Client: What surface of the target does this nanobody cover?

Consultant: It covers a largely helical face of a peroxiredoxin from a Verrucomicrobiales bacterium, where acidic side chains lie beside hydrophobic patches. The structures and binding effects we discuss are a model's presumably reasonable guesses, not measurements.

Client: I number each chain sequentially, without an antibody scheme.

The target is: METLADKLKVDLKPKRKVLIIIDADPRTNPRAAEAVRLAGGVCVWEQVEVNIVLHHAAAHALGEAAADLPEGKMYKQFLPMVREKGGRVYVMPDDQTMEALDTEVILKNHIKEPALAELAAEAAIVIRF

The starting nanobody is: QVQLVESGGGLVQPGGSLRLSCAASGITSRIYITGWYRQAPGKQRELVARSKIRGRTDYADSVKGRFTISRDNDKSTVYLQMNSLKPEDTAVYYCNIVGDSPNPYEPEESWGQGTQVTVSS

In silico complex, binder last:
């Protein structure tokens, strides 16, 4: 007779996956900062899993000089928050932006088109900036 | 599988020069980064030189102006020219490559076995 577990009910429903694809260049386009702020706000909801793909120039948001970007604090604050909440921050850089990435970022987060397609197919919501 | 074999290490006097080579085989995918690292006894492995896909090169401050990384794409070989060697350069030197893998989520990192460089009078 063990009813304590019944009183400590845990919601085991699968989280809804939100994929945020960022095309905006964080060096020149404020929408990149707006996107990561949105991701940070959404990822705090326990029912939602947020994943981010930094496409092409957007990968500068995880570059070695990201702190010097316009709104640089947004990337430093919200990208780690997404990860802390169980999401992933992927990079799909072009060749020029690859130069801005640290080896660790590449090893852990670089993806190719088949992975992006898979992420999009699994997402309940896809938002592109 | 990518295999990396370093050579060119040895014993040299202070002020001398060595050229390290890293022969790569089994490369079937795009390479993003080639580099040299070193590890002295009791210390952590540290970056010496790194060349990225577009030719950007980073050097550790302690070796700038003395060491030069280069590559020969025809021979799949990466080099480290080490000039004006100092006792502080004594370490095992490792070749490193980061590139594509069949898994679209996971780049691949490969390391050589290392070659000993000893700078001593």
């Amino acid at each position: 007779m063990e009813t304590l577990a019944d009183k400590l009910k845990v919601d085991l429903k699968p989280k809804r996956k939100v994929l945020i694809i960022i095309d905006a260049d964080p060096r020149t386009n404020p929408r990149a900062a707006e996107a990561v702020r949105l991701a940070g706000g959404v990822c705090v909801w326990e029912q939602v899993e947020v994943n981010i793909v930094l496409h092409h120039a957007a990968a500068h948001a995880l570059g070695e000089a990201a702190a010097d970007l316009p709104e640089g604090k947004m990337y430093k604050q919200f990208l780690p928050m997404v990860r802390e909440k169980g999401g992933r921050v992927y990079v799909m850089p072009d060749d020029q932006t690859m130069e801005a990435l640290d080896t660790e970022v590449i090893l852990k987060n670089h993806i190719k088109e088949p992975a992006l397609a898979e992420l999009a197919a699994e997402a309940a919501i896809v938002i592109r900036f | 599988q990518v295999q990396l074999v370093e050579s060119g290490g040895g014993l040299v006097q202070p002020g001398g020069s060595l050229r390290l080579s890293c022969a790569a085989s089994g490369i079937t995918s795009r390479i993003y980064i080639t580099g040299w690292y070193r590890q002295a006894p009791g210390k952590q492995r540290e970056l010496v030189a790194r060349s990225k896909i577009r030719g950007r090169t980073d050097y550790a401050d302690s070796v700038k102006g003395r060491f030069t990384i280069s590559r020969d794409n025809d021979k799949s070989t990466v080099y480290l020219q080490m000039n004006s060697l100092k006792p502080e350069d004594t370490a095992v030197y490792y070749c490193n490559i980061v590139g594509d893998s069949p898994n679209p989520y996971e780049p691949e990192e490969s390391w050589g076995q290392g070659t000993q460089v000893t700078v001593s009078s």

Is it correct to say that Tyr105Leu, in CDR3, outperforms the starting design?

Consultant: No, it is predicted to underperform by a wide margin. The binder's Tyr105 rests against the target's Tyr90, Ala115, Glu118 and Leu119 and hydrogen-bonds to Glu118. With leucine, no reliable binding pose emerges. A shorter, branched side chain probably cannot cover this patch as a flat ring does.

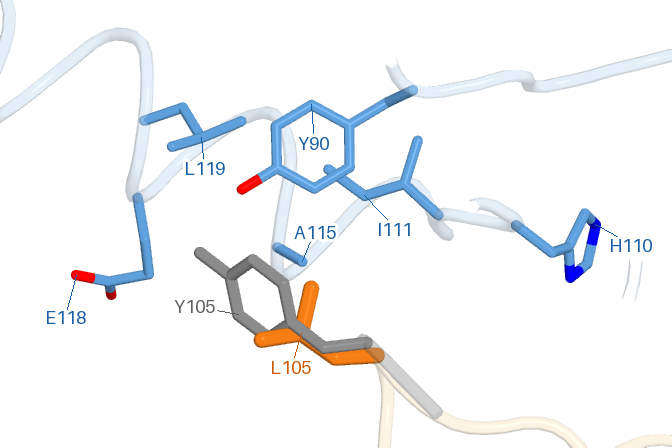
Tyr105Leu near the target's Tyr90, Ala115, Glu118 and Leu119, with the old side chain gray, the new one orange and target residues blue. Dashes in these pictures mark polar contacts in a single prediction; some don't hold up in repeat predictions, and the text doesn't count them.

Client: Does Arg54Lys, in CDR2, leave affinity intact?

Consultant: No, predicted affinity drops. The binder's Arg54 lies against the target's Glu99 and hydrogen-bonds to it through the backbone. Lysine keeps the charge and could make that bond, yet its placement on the target is uncertain. Positive charge alone seems insufficient here.

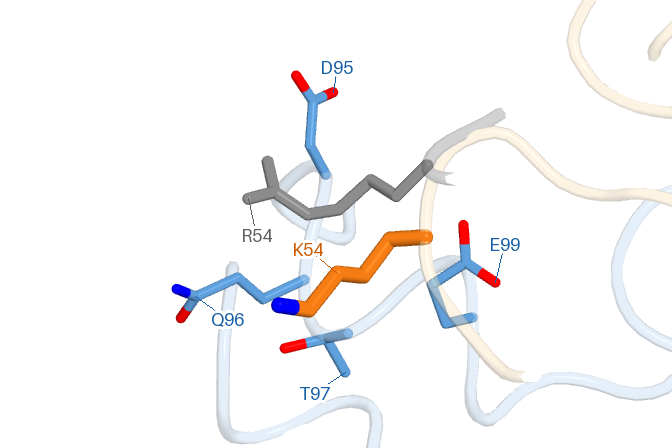
Arg54Lys, laid onto the earlier pose, near the target's Asp95, Gln96 and Glu99.

Client: Is Ile53Val/Pro104Tyr expected to enhance or reduce affinity?

Consultant: It is expected to reduce it sharply. In CDR2, Ile53 makes a backbone hydrogen bond to the target's Glu99. In CDR3, Pro104 bonds backbone to backbone with the target's Lys112 and nestles against Pro114 and Ala115. The variant has no dependable pose, and I cannot divide the blame between the edits.

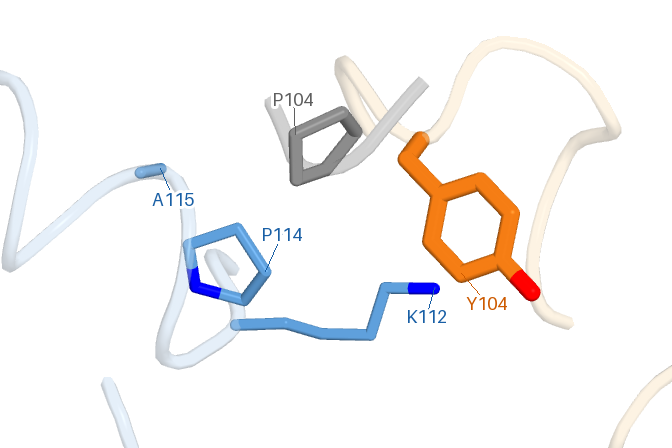
Pro104Tyr, laid onto the earlier pose, beside the target's Lys112, Pro114 and Ala115.

Client: If the binder carried Pro104Ser alone, would binding get stronger?

Consultant: No, it is predicted to weaken greatly. The complex becomes too uncertain to tell whether the contacts with the target's Lys112, Pro114 and Ala115 survive. Proline restricts the backbone and may hold CDR3 in shape for them, which neither serine nor tyrosine could do.

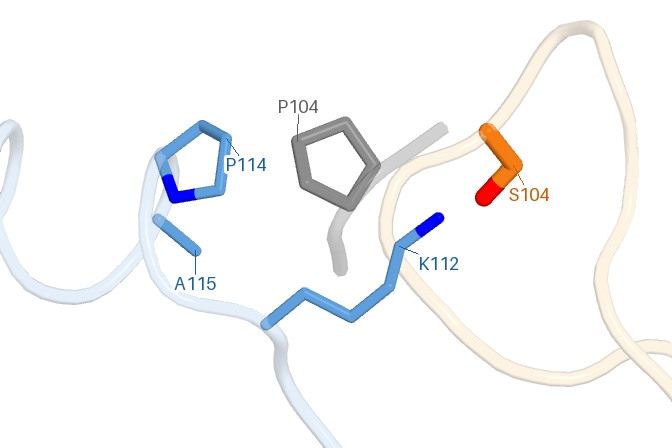
Pro104Ser, laid onto the earlier pose, beside the target's Lys112, Pro114 and Ala115.

Client: What is the expected outcome of Tyr32Gly, in CDR1?

Consultant: Binding is likely to be severely impaired. The binder's Tyr32 leans on the target's Met98 and His110, both good partners for an aromatic ring. Glycine removes the ring and may loosen the loop, and no convincing pose remains. The starting design is still the running best.

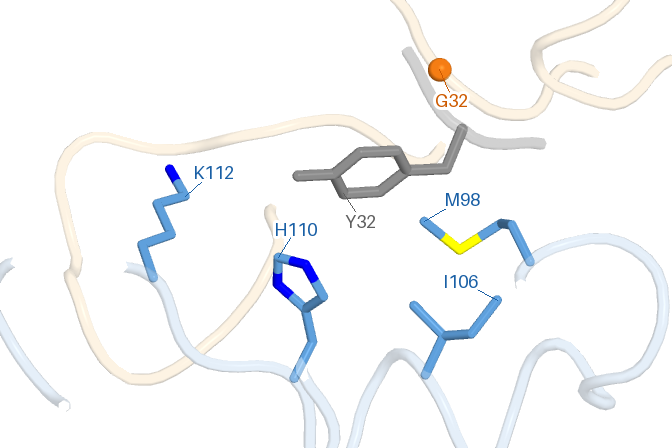
Tyr32Gly near the target's Met98, Ile106 and His110.

Client: Would it be fair to say that Tyr105Trp outperforms the running best?

Consultant: Yes, it is predicted to, and it becomes the running best. Tryptophan gives up the hydrogen bond to the target's Glu118 but still covers Tyr90, Ala115, Glu118 and Leu119. Elsewhere, the binder's Pro107 gains contact with the target's His110, and its Asp58 no longer crowds the like-charged Glu64. Given the leucine result, I infer that broad aromatic surface matters more than the hydrogen bond.

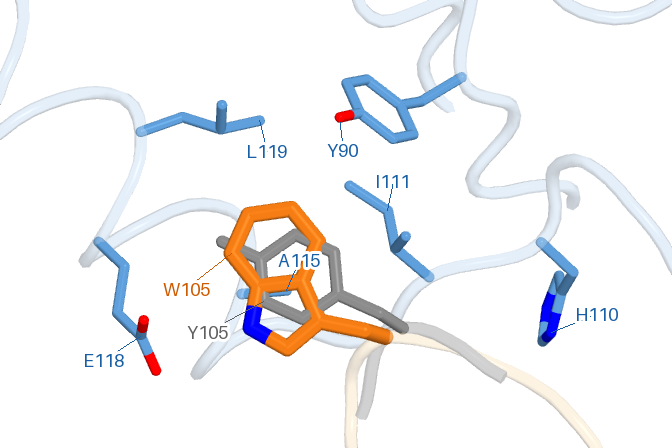
Tyr105Trp among the target's Tyr90, Ala115, Glu118 and Leu119.

Client: Does affinity stay intact with Arg30Lys/Tyr32Thr, both in CDR1?

Consultant: No, computed affinity falls steeply. Lysine preserves Arg30's salt bridge to the target's Asp95, whereas threonine loses Tyr32's hold on Met98 and His110 and finds no lasting replacement. The missing ring is the likelier cause, as with glycine, although this candidate does not isolate it.

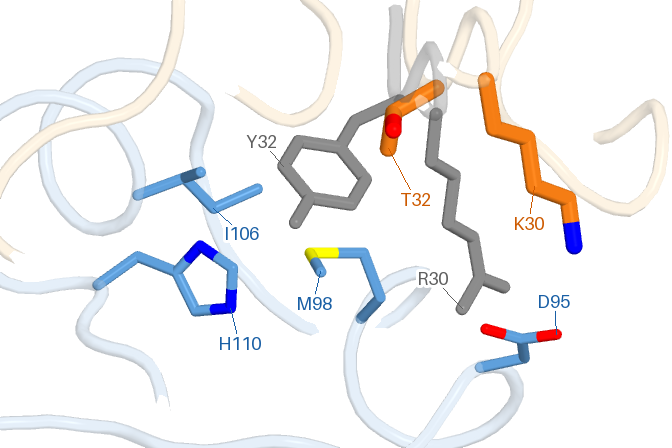
Arg30Lys/Tyr32Thr near the target's Asp95, Met98 and His110.

Client: Should Gly55Arg, in CDR2, enhance or reduce affinity?

Consultant: It is expected to do neither, so it is not carried forward. Glycine only grazes the target's Glu99, and arginine does the same. A positive charge near an acidic residue need not produce a salt bridge.

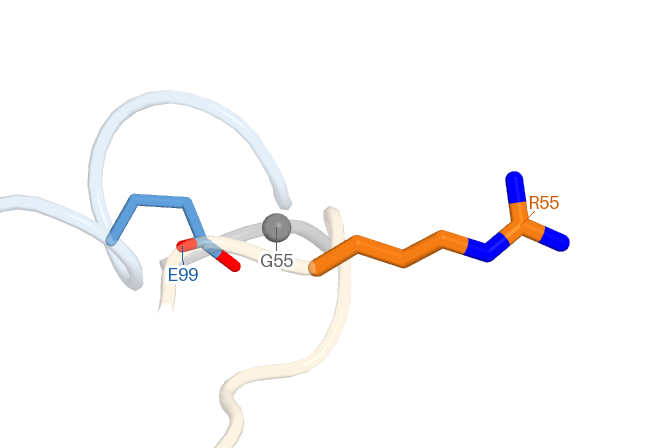
Gly55Arg near the target's Glu99.

Client: With Glu108Asp, in CDR3, would binding get stronger?

Consultant: Yes, it is predicted to strengthen, making this the running best. Neither side chain has a persistent contact with the target. Elsewhere, the binder's Arg50 picks up salt bridges to the target's Glu64 and Asp102, while its Asp58 comes close to Glu64 again. Any effect seems indirect, and the local contacts do not explain it.

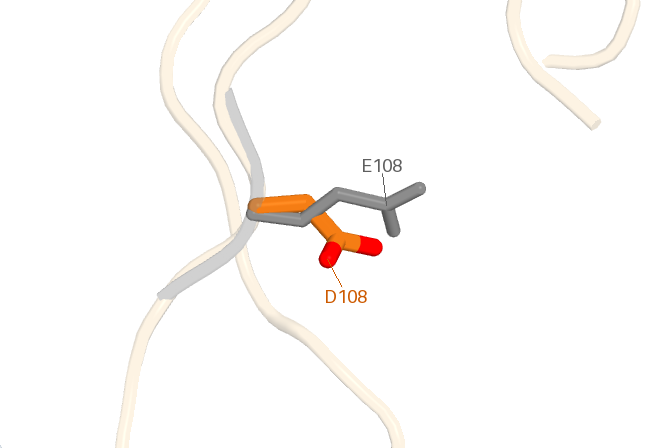
Glu108Asp, with no target residue close enough to be drawn.

Client: How is Trp105Phe expected to compare with the running best?

Consultant: Binding is likely impaired. Phenylalanine touches the same target residues, Tyr90, Ala115, Glu118 and Leu119. The binder's Pro104 gains contact with Ala115, but its Arg56 loses both packing and a backbone hydrogen bond with Glu99. The smaller ring probably covers the patch less fully, which fits tryptophan's advantage over tyrosine and the poor showing of leucine.

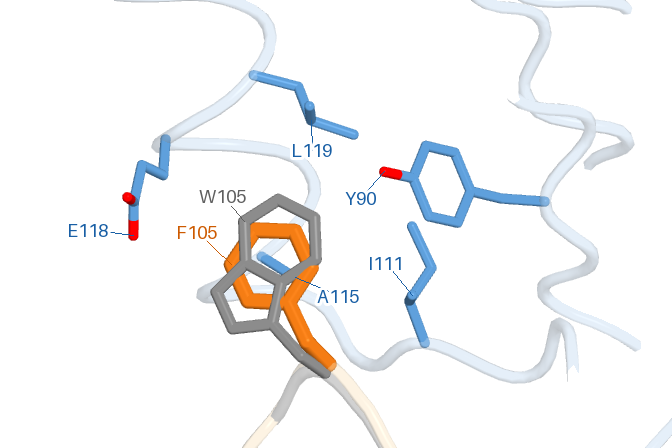
Trp105Phe among the target's Tyr90, Ala115, Glu118 and Leu119.

Client: Is it correct that Val98Leu/Glu109Ala, both in CDR3, outperforms the running best?

Consultant: No, it is predicted to fall far behind. Both original side chains rest on the target's Leu107. Leucine shifts to Ile106, and alanine hardly reaches Leu107. The binder's Pro104 gains Ala115, but its Tyr32 loses His110 and its Arg54 loses Asp95 and Gln96. Uncovering Leu107 may unsettle the wider interface, though either edit could be responsible.

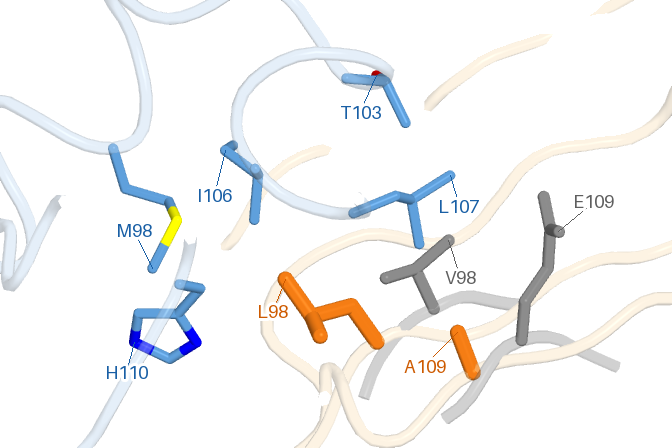
Val98Leu/Glu109Ala near the target's Ile106, Leu107 and His110.

Client: Does Arg30Phe/Arg50Tyr, in CDR1 and CDR2, preserve affinity?

Consultant: No, modelled affinity declines. Phenylalanine forfeits the salt bridge to the target's Asp95. Tyrosine replaces Arg50's salt bridges to Glu64 and Asp102, and its hydrogen bond to Thr103, with just a hydrogen bond to Glu64. The binder's Lys52 also loses its bridge to Glu64, and a backbone bond to Glu99 passes from Ile53 to Gly55. Neutral rings seem poor partners for these acidic residues, but the separate costs are unknown.

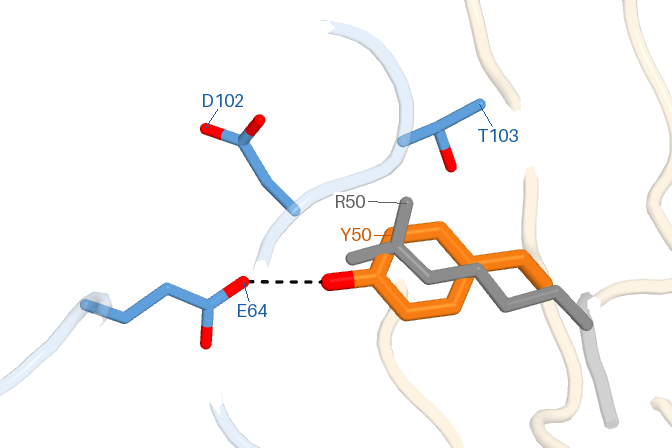
Arg50Tyr near the target's Glu64, Asp102 and Thr103.

Client: Is Ser101Tyr, in CDR3, likely to be enhancing or reducing?

Consultant: It is expected to be strongly reducing. The binder's Ser101 makes a backbone hydrogen bond to the target's Lys112, and with tyrosine the binding pose cannot be trusted. A bulky ring may crowd the loop or change its shape, so even a backbone contact can depend on the side chain.

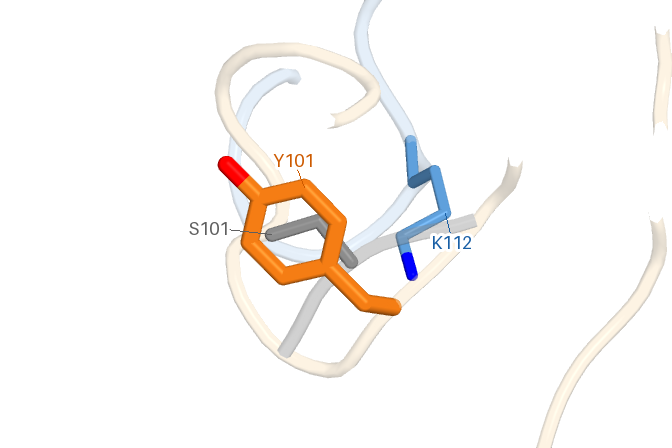
Ser101Tyr near the target's Lys112.

Client: If the binder carried Arg54Leu/Pro107Ala, in CDR2 and CDR3, would it bind more strongly?

Consultant: Yes, stronger binding is predicted, and both edits join the running best. Leucine keeps arginine's packing against the target's Asp95, Gln96 and Glu99, along with the backbone bond to Glu99. Alanine only brushes Ile106 and His110, where proline sat against both and against Leu107. The binder's Arg56 stops packing against Glu99, but its Asn103 and Glu106 gain backbone hydrogen bonds to Lys112.

Removing this proline may let CDR3 settle against Lys112, and the lysine and leucine results suggest that shape matters more than charge at position 54. Neither edit can take the credit alone.

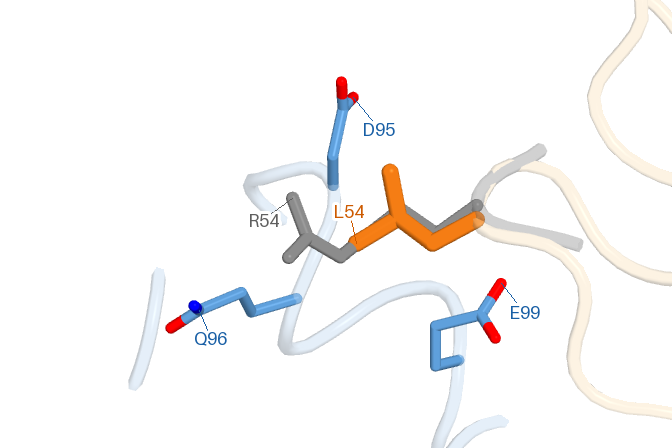
Arg54Leu beside the target's Asp95, Gln96 and Glu99.

Client: What outcome is expected for Asp58Lys, in CDR2?

Consultant: Binding is likely impaired, so aspartate stays. The binder's Asp58 sits near the target's Glu64, an apparent repulsion. Lysine removes it but forms no stable contact, and the binder's Arg50 loses its hydrogen bond to the target's Thr103. Aspartate may help position that arginine.

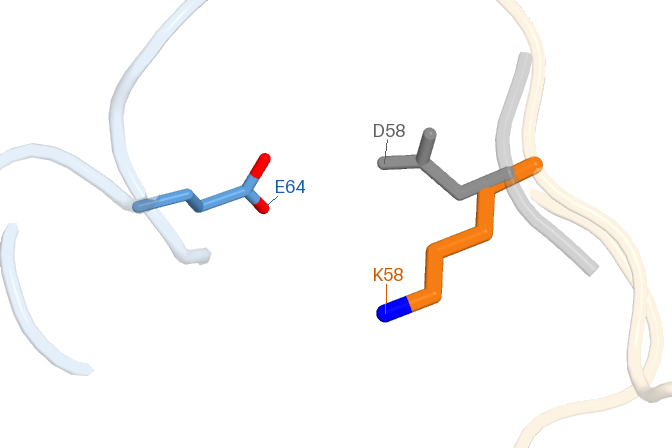
Asp58Lys near the target's Glu64.

Client: Which design comes out best overall?

Consultant: The one carrying Arg54Leu/Tyr105Trp/Pro107Ala/Glu108Asp. It is predicted to bind far better than the start, with a confidently modelled interface.

Its sequence is: QVQLVESGGGLVQPGGSLRLSCAASGITSRIYITGWYRQAPGKQRELVARSKILGRTDYADSVKGRFTISRDNDKSTVYLQMNSLKPEDTAVYYCNIVGDSPNPWEADESWGQGTQVTVSS

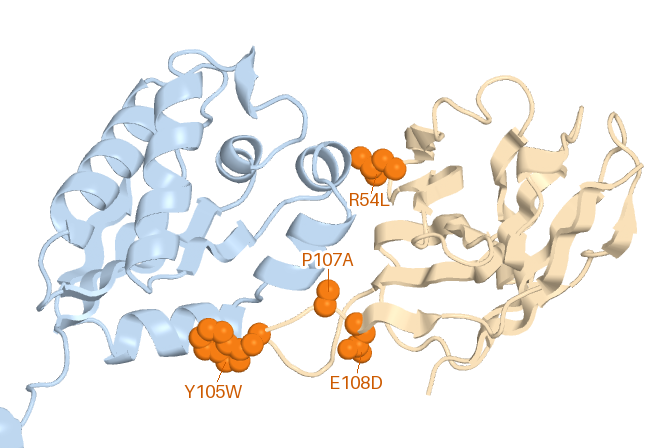
The final complex, with the target pale blue, the binder pale orange and side chains that differ from the start as orange spheres.

Client: What does this target want from a binder?

Consultant: The predictions favor a large aromatic, preferably tryptophan, at binder position 105, over the target's Tyr90, Ala115, Glu118 and Leu119. They favor Tyr32 against Met98 and His110, with Val98 and Glu109 kept against Leu107. The binder's Pro104 and small Ser101 appear to support the backbone bonds to the target's Lys112.

On the acidic side, they favor positive residues that actually reach a partner: the binder's Arg30 with Asp95, Arg50 with Glu64 and Asp102, and Lys52 and Arg56 with Glu64. Leu54 and Ala107 are favored as a pair, and Asp108 seems to help indirectly.

They argue against shrinking the rings at binder positions 32 and 105, replacing Pro104, adding bulk at 101, or trading both Arg30 and Arg50 for aromatics. Nearby acid is not reason enough to choose a positive residue: arginine at 55 brings no predicted gain, and lysine at 54 or 58 is predicted to weaken binding.